Nanobody variants against a DUF433 domain-containing protein

The target is a DUF433 domain-containing protein from Candidatus Woesearchaeota archaeon.

Target sequence: MQQKIKQFKRITINPRIMVGKPVIKGTRIPVYVVLNMLGEGCDYNEIMKTYPDIKKEDILESLKFAAQFTNFEEIAV

Starting nanobody, numbered sequentially along the chain: QVQLQESGGGLVQPGGSLRLSCSASGSISSITYMGWYRQALGKQRELVANISSEGFPAYIDSVKGRFTISRDNAKNMVYLQMNSLKPEDTAVYFCNAARYDLEDDELLGDYWGQGTQVTVSS

This is the structural model for those sequences.
């Protein structure tokens, strides 16, 4: 249980930070900002140019983080 | 040290609007997030809205679409525009400024204003 949380080492979740929305660690940029930019057709270079503190690995981990919610058993019920 | 001063509270009818302001002074360059909390009589203080130094906002569901948080970094001000107010929005509203270590998510500073009363009478 606890070990699955550690696979998202680049993401912070704290109820007092952005109302508990996930944020890229080391930045103040919410994961949803990155995901929305990808969904609008931005590539990794455009995202990192817009937010220089974001690394490619942060973008990849944001995608992995979001993927876990699409595989959520209780949502499927 | 960070000092916060709220203003803009008051009495308003349901459906009305208020704009809260929070002035920040002191060692503010390291503040990570600013936000508004509220505390209704007999209830625990709850986070209402947060804004990062880059201007990304977040809201609790019950105020989303009615409240807008914004900041003016040049003036060190944070605002809460409250539209379509309801009696359940009645509370003391507190400005908060927080400094987090971005690497460890450790709370390094936590600063509060005195609060401003918002009353929505039905």
């Amino acid at each position: 249980m606890q070990q699955k949380i550690k696979q998202f080492k680049r993401i912070t979740i704290n109820p007092r930070i952005m109302v508990g929305k996930p944020v890229i660690k080391g930045t103040r940029i919410p994961v949803y900002v990155v995901l929305n930019m990808l969904g609008e057709g931005c590539d990794y270079n455009e995202i990192m140019k817009t937010y220089p503190d974001i690394k490619k690995e942060d973008i990849l981990e944001s995608l992995k983080f979001a993927a876990q919610f699409t595989n959520f058993e209780e949502i499927a019920v | 040290q960070v000092q916060l001063q709220e203003s803009g509270g008051g009495l308003v009818q349901p459906g009305g609007s208020l704009r809260l302001s929070c002035s920040a002074s002191g060692s503010i360059s390291s503040i990570t997030y600013m936000g508004w909390y509220r505390q209704a009589l007999g209830k625990q203080r709850e986070l209402v809205a947060n804004i990062s130094s880059e201007g990304f906002p977040a809201y609790i569901d019950s105020v989303k679409g009615r409240f807008t948080i914004s900041r003016d970094n040049a003036k060190n001000m944070v605002y809460l525009q409250m539209n379509s107010l309801k009696p359940e929005d009645t509370a003391v509203y507190f400005c908060n400024a927080a400094r987090y270590d971005l690497e460890d998510d450790e709370l390094l500073g936590d600063y509060w204003g005195q609060g401003t009363q918002v009353t929505v009478s039905s």

Every structure and effect described here is a prediction, and none rests on a binding measurement.

What does S52Y+E54H, in the nanobody's CDR2, do to the starting sequence? Predicted affinity falls sharply. Ser52 lies at the fringe of target Met18 and Arg28, while Glu54 forms a salt bridge with Arg28 and rests against Ile29. The variant cannot be placed reliably, so the cause is an inference: histidine gives up the negative charge, and tyrosine may not fit where serine does.

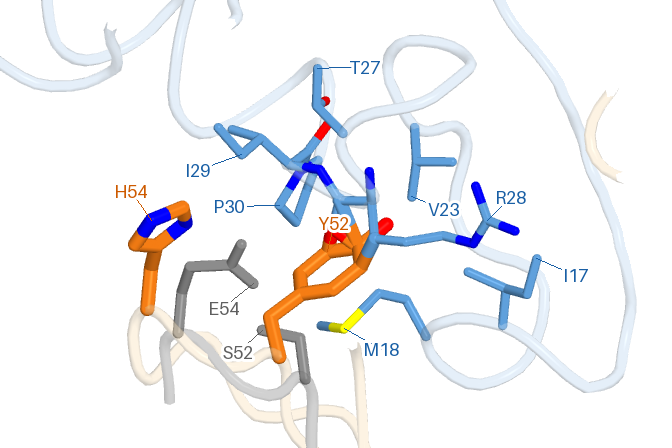
S52Y+E54H near target Met18, Arg28 and Ile29, with old side chains gray, new ones orange and target residues blue. The close-ups each come from a single predicted structure, whose polar contacts are dashed; the discussion ignores those that don't recur across predictions.

How does A58Y+L102Y, spanning CDR2 and CDR3, compare with the parent sequence? It is a much poorer predicted binder, with no dependable binding mode. Ala58 nestles against target Met18, Val19 and Lys21. Leu102 lies on target Gly26 and Thr27, sharing a backbone hydrogen bond with the glycine. Either new ring could crowd a close fit.

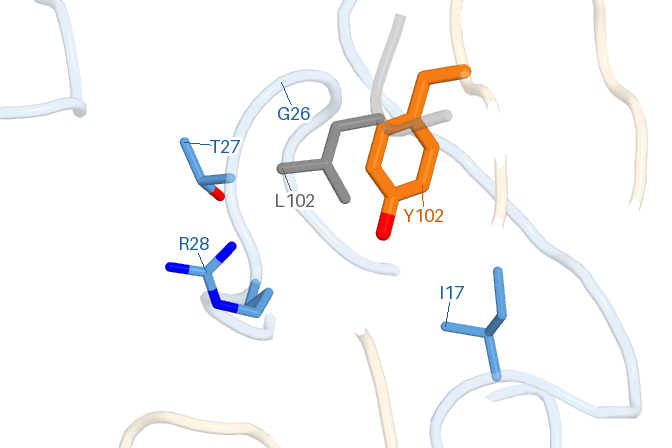
L102Y laid onto the parent's pose, beside target Gly26, Thr27 and Arg28.

What happens with Y33G+A58L, in CDR1 and CDR2? This pair is expected to reduce affinity greatly, and its position on the target is uncertain. Glycine removes the ring with which Tyr33 covers the target's hydrophobic Ile17 and Met18. Leucine adds bulk where alanine already reaches the target, so both mutations are plausible causes.

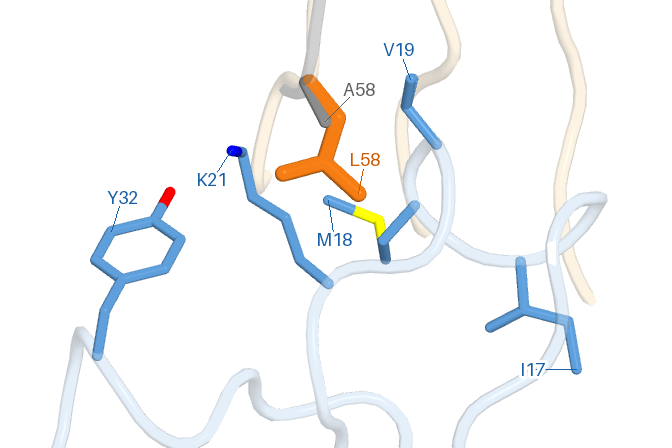
A58L laid onto the parent's pose, near target Met18, Val19 and Lys21.

What is the effect of E54Q+D110W, in CDR2 and CDR3? Predicted affinity drops steeply, and no trustworthy complex emerges. In the parent sequence, Glu54 pairs with target Arg28 and Asp110 with target Arg16. Neutral side chains cannot form salt bridges, so the variant probably loses an anchor at each arginine.

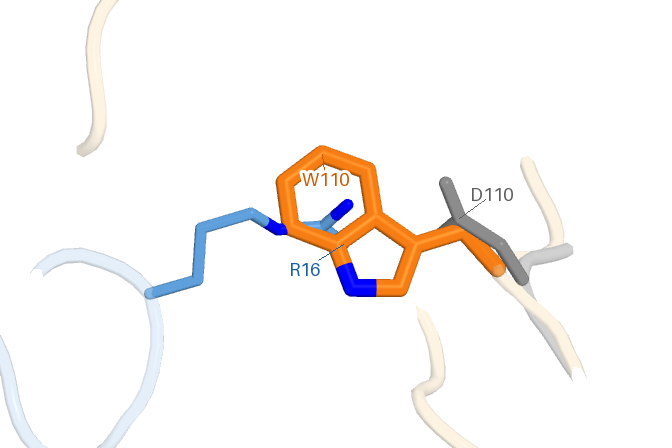
D110W laid onto the parent's pose, next to target Arg16.

How does T32W+D110Y, in CDR1 and CDR3, fare? The variant is a far poorer predicted binder and has no well-defined placement. The nanobody's Thr32 rests on target Arg28, and Asp110 balances the charge of Arg16. Aromatic rings can stack on arginine, but here the added bulk or the lost charge seems to outweigh any such benefit.

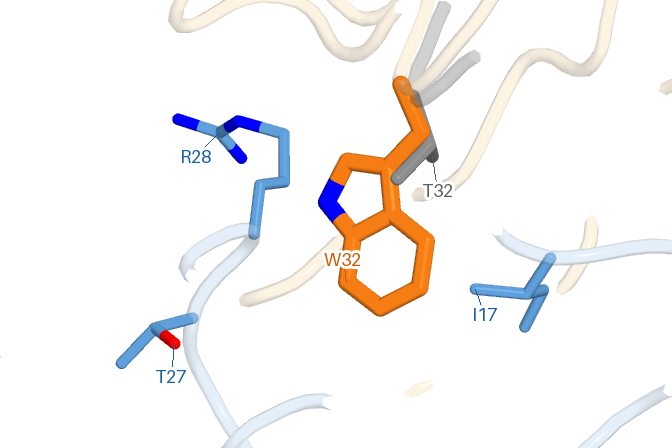
T32W laid onto the parent's pose, near target Thr27 and Arg28.

What follows from N50D+E54D, both in CDR2? Predicted affinity rises, and this variant becomes the parent sequence. Like the asparagine before it, Asp50 touches target Met18 and hydrogen-bonds to its backbone. The shorter Asp54 keeps the Arg28 salt bridge but gives up the other close contacts with Arg28 and Ile29. Elsewhere, Ile60 reaches target Val19 and Leu102 reaches Arg28, while Ala58 leaves Lys21. Extra negative charge may suit this basic surface, though neither mutation is tested alone.

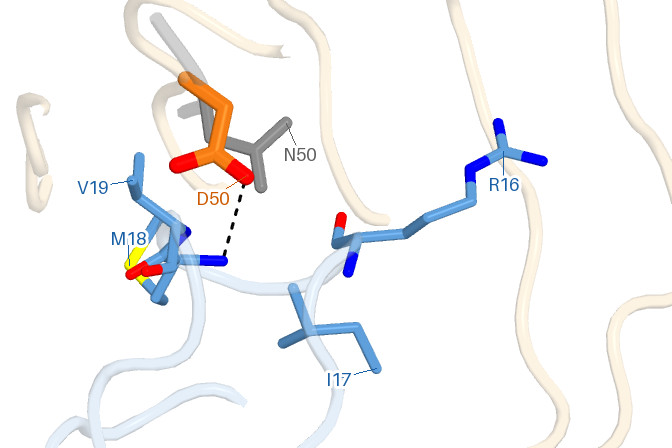
N50D beside target Arg16, Ile17, Met18 and Val19.

How do the smaller side chains of D50S+L102V perform? They are expected to reduce affinity. Ser50 still touches target Met18 but loses the hydrogen bond to its backbone. Val102 retains its contact and backbone bond with target Gly26, yet no longer meets Thr27 or Arg28. Both replacements appear too short to do the whole job.

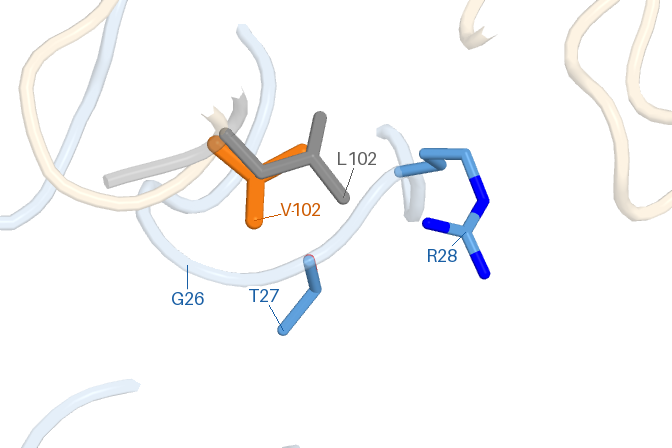
L102V alongside target Gly26, Thr27 and Arg28.

What does T32D+E103D, in CDR1 and CDR3, bring? It gives a better predicted binder, and both mutations are carried forward. Asp32 keeps threonine's contact with target Arg28 and adds a salt bridge, while neighbouring Tyr33 now meets that arginine too. Position 103 only skims target Lys25 before, and Lys25 and Gly26 after. The new charge pair is the likelier explanation, although it is not isolated.

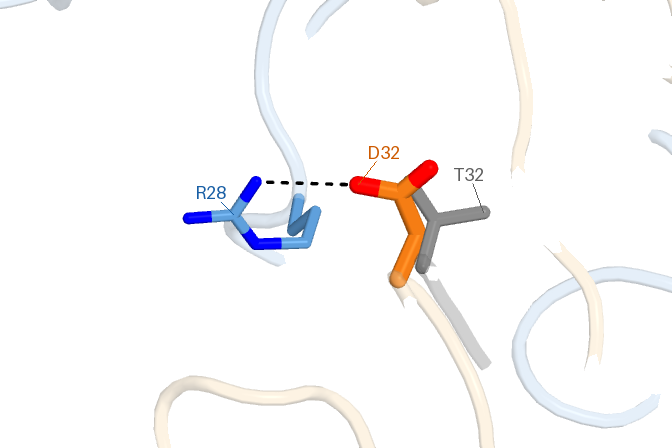
T32D next to target Arg28.

Where does S53D+F56V, within CDR2, leave the design? Predicted affinity falls a long way, and the complex cannot be modelled with confidence. Ser53 hydrogen-bonds to target Arg28, and Phe56 covers a largely hydrophobic patch of Ile29, Pro30, Val33 and Tyr51. Valine is probably too small to span that patch. Asp53 might also be repelled by the nanobody's Asp32 and Asp54, which already engage Arg28.

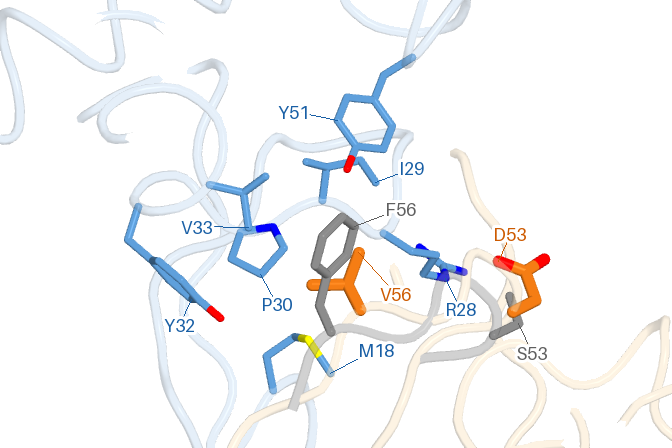
S53D+F56V near target Arg28, Ile29, Pro30, Val33 and Tyr51.

What is the result of Y33I+D54H, in CDR1 and CDR2? The variant is a poorer predicted binder. Ile33 keeps target Ile17 but loses Met18 and Arg28. His54 trades the Arg28 salt bridge for a hydrogen bond to the target's Thr27 backbone and contact with Ile29.

The changes spread: Ser53 loses its bond to target Arg28, Pro57 its backbone bond to target Tyr32, and Leu47 its contact with Arg16. The nanobody's Lys64 also approaches the like-charged target Lys21. New bonds from Asp50 to the Val19 backbone and from Asp105 to Arg28 apparently do not compensate.

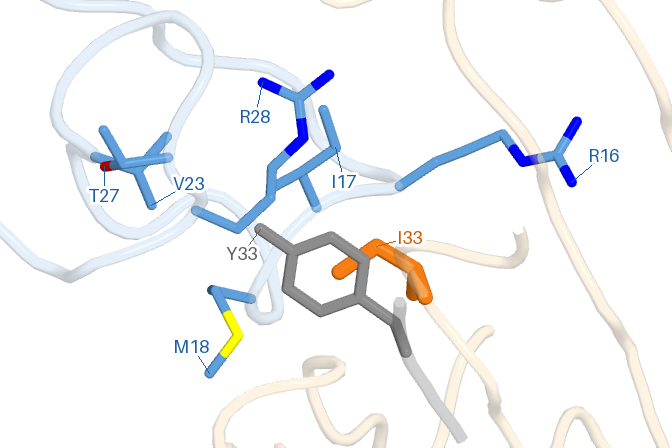
Y33I near target Ile17, Met18 and Arg28.

How does D32Y+L107K, in CDR1 and CDR3, measure up? It is expected to reduce affinity substantially. Tyrosine at 32 still lies against target Arg28 but cannot form the salt bridge. Leu107 only grazes target Arg16, whereas lysine puts a positive charge near it, which probably repels. Asn96 loses its hydrogen bond to Arg16, and Tyr33 and Leu102 lose touch with Arg28, so both arginines are less well held.

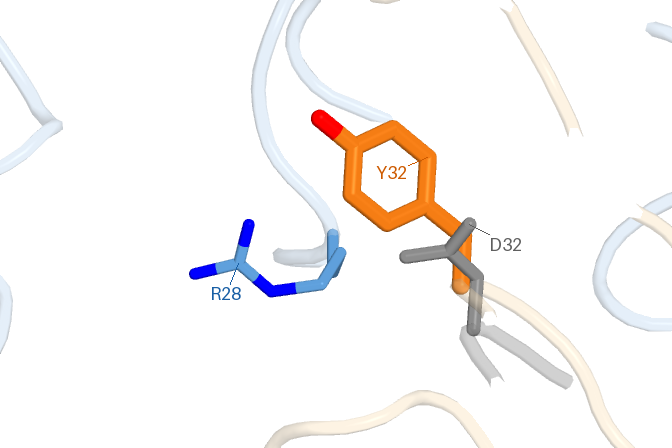
D32Y beside target Arg28.

What comes of placing S52R+S53K in CDR2? Predicted affinity falls heavily, with no credible docked arrangement. Both serines sit by target Arg28: Ser52 brushes it and Ser53 hydrogen-bonds to it. Two long, positive side chains would be expected to crowd and repel that arginine.

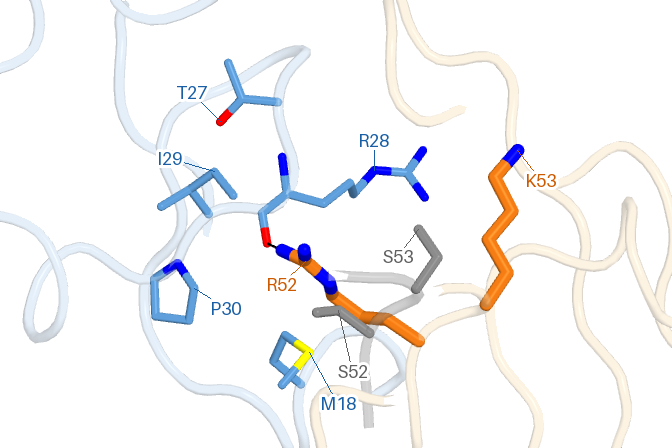
S52R+S53K near target Met18, Arg28 and Ile29.

How does the parent sequence respond to A58L+D110H? It becomes a much poorer predicted binder, whose orientation is unresolved. Leucine must fit where Ala58 meets target Met18 and Val19, and histidine removes the charge that Asp110 offers Arg16. Both positions have now changed in several unfavorable variants, but always alongside another mutation, so their separate costs are unknown.

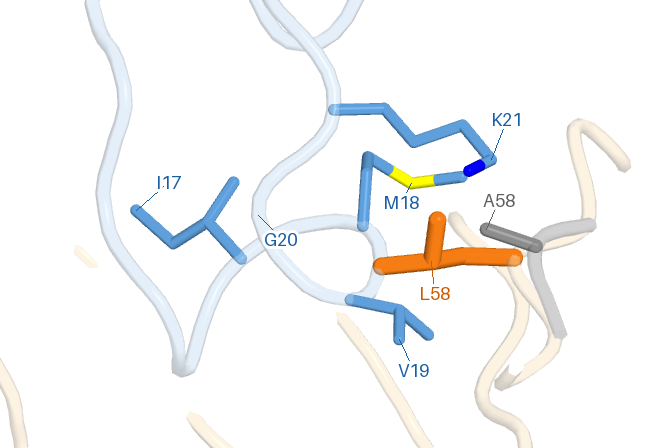
A58L laid onto the parent's pose, beside target Met18, Val19 and Lys21.

What does exchanging two tyrosines through Y33S+Y100K do? A large fall in affinity is predicted, and the model offers no reliable geometry. Tyr33 contacts target Ile17, Met18 and Arg28, while Tyr100 in CDR3 also leans on Ile17. Removing both rings probably uncovers that hydrophobic residue, and lysine adds positive charge near target Arg16.

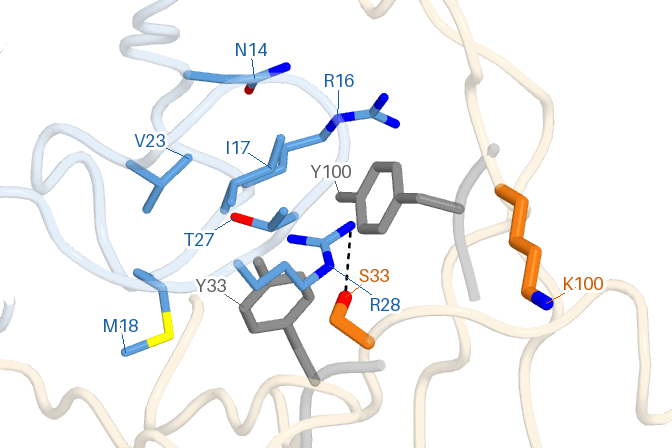
Y33S+Y100K around target Arg16, Ile17, Met18 and Arg28.

How does Y33V+L102W, in CDR1 and CDR3, turn out? Predicted affinity is far lower. Val33, like isoleucine earlier, holds only target Ile17. Trp102 touches Gly26, Thr27 and Arg28 as leucine does, but without the backbone hydrogen bond to Gly26. Asp32 and Ser53 also lose interactions with target Arg28, and Leu47 leaves Arg16. These losses seem to outweigh new contacts from Asp50, Phe56 and Asp103 to target Val19, Met18 and Lys25, respectively.

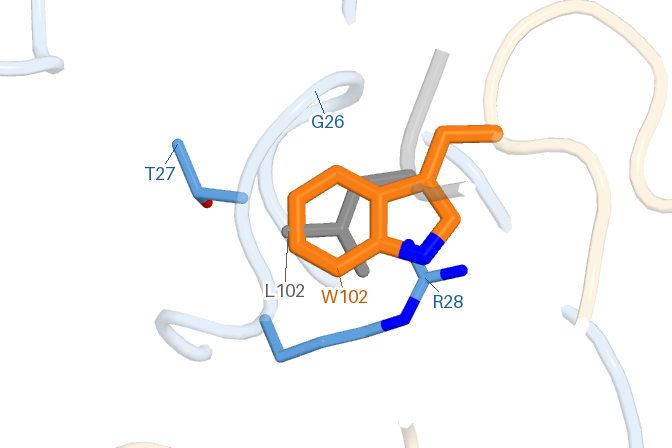
L102W against target Gly26, Thr27 and Arg28.

What does Y59I+D105T, in CDR2 and CDR3, achieve? It is expected to enhance affinity, and both mutations are kept. Asp105 contacts only target Thr12, whereas Thr105 also meets Asn14 and Ile17 and hydrogen-bonds to Asn14. Threonine's hydroxyl and methyl groups suit this mixed polar and hydrophobic spot. Position 59 stays peripheral, grazing target Val19 and Lys21 as tyrosine and only Val19 as isoleucine. The contacts point to Thr105, without separating the two effects.

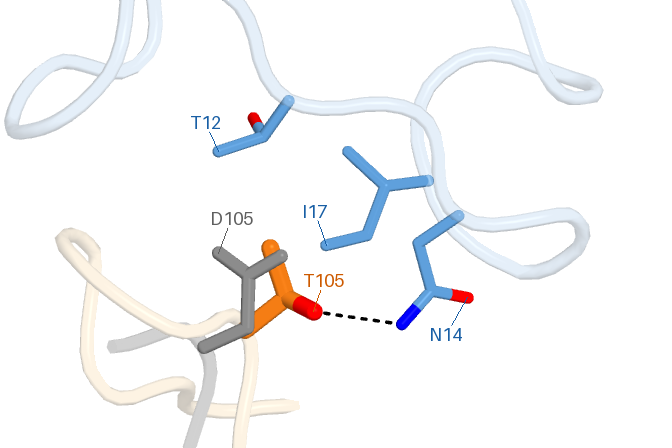
D105T among target Thr12, Asn14 and Ile17.

The best design overall carries T32D+N50D+E54D+Y59I+E103D+D105T. It is a far better predicted binder than the starting nanobody, and its interface is modelled with confidence.

Final sequence: QVQLQESGGGLVQPGGSLRLSCSASGSISSIDYMGWYRQALGKQRELVADISSDGFPAIIDSVKGRFTISRDNAKNMVYLQMNSLKPEDTAVYFCNAARYDLDDTELLGDYWGQGTQVTVSS

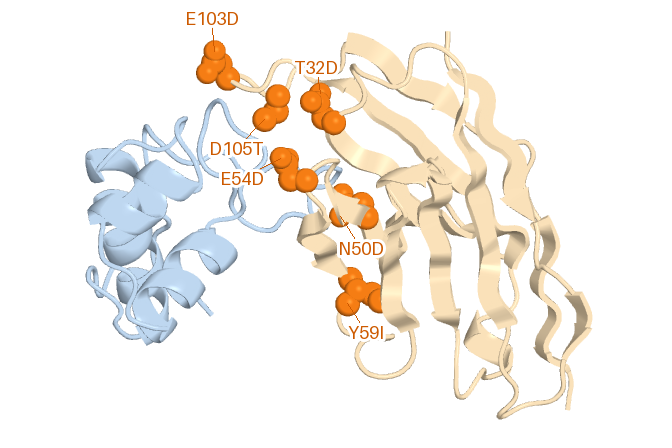
The whole final complex, with the target pale blue, the nanobody pale orange and side chains that differ from the start as orange spheres.

The predictions favor a binder that surrounds the target's two interface arginines with acidic and hydrogen-bonding groups. Arg28 takes salt bridges from Asp32 and Asp54 and a hydrogen bond from Ser53. Arg16 takes a salt bridge from Asp110 and hydrogen bonds from Tyr37, Asn96 and Tyr100.

They also favor aromatic cover for the hydrophobic surfaces: Tyr33 and Tyr100 on target Ile17, with Tyr33 extending to Met18, and Phe56 on the patch around Pro30. The remaining fit comes from modest side chains, with Asp50 bonding to the target's Met18 backbone, Leu102 lying along Gly26 to Arg28, and Thr105 meeting Asn14.

The changes to avoid, judging from these paired mutations, are positive charge near either arginine, loss of their acidic partners, smaller residues at 33 or 56, and extra bulk at Ser52, Ala58 or Leu102.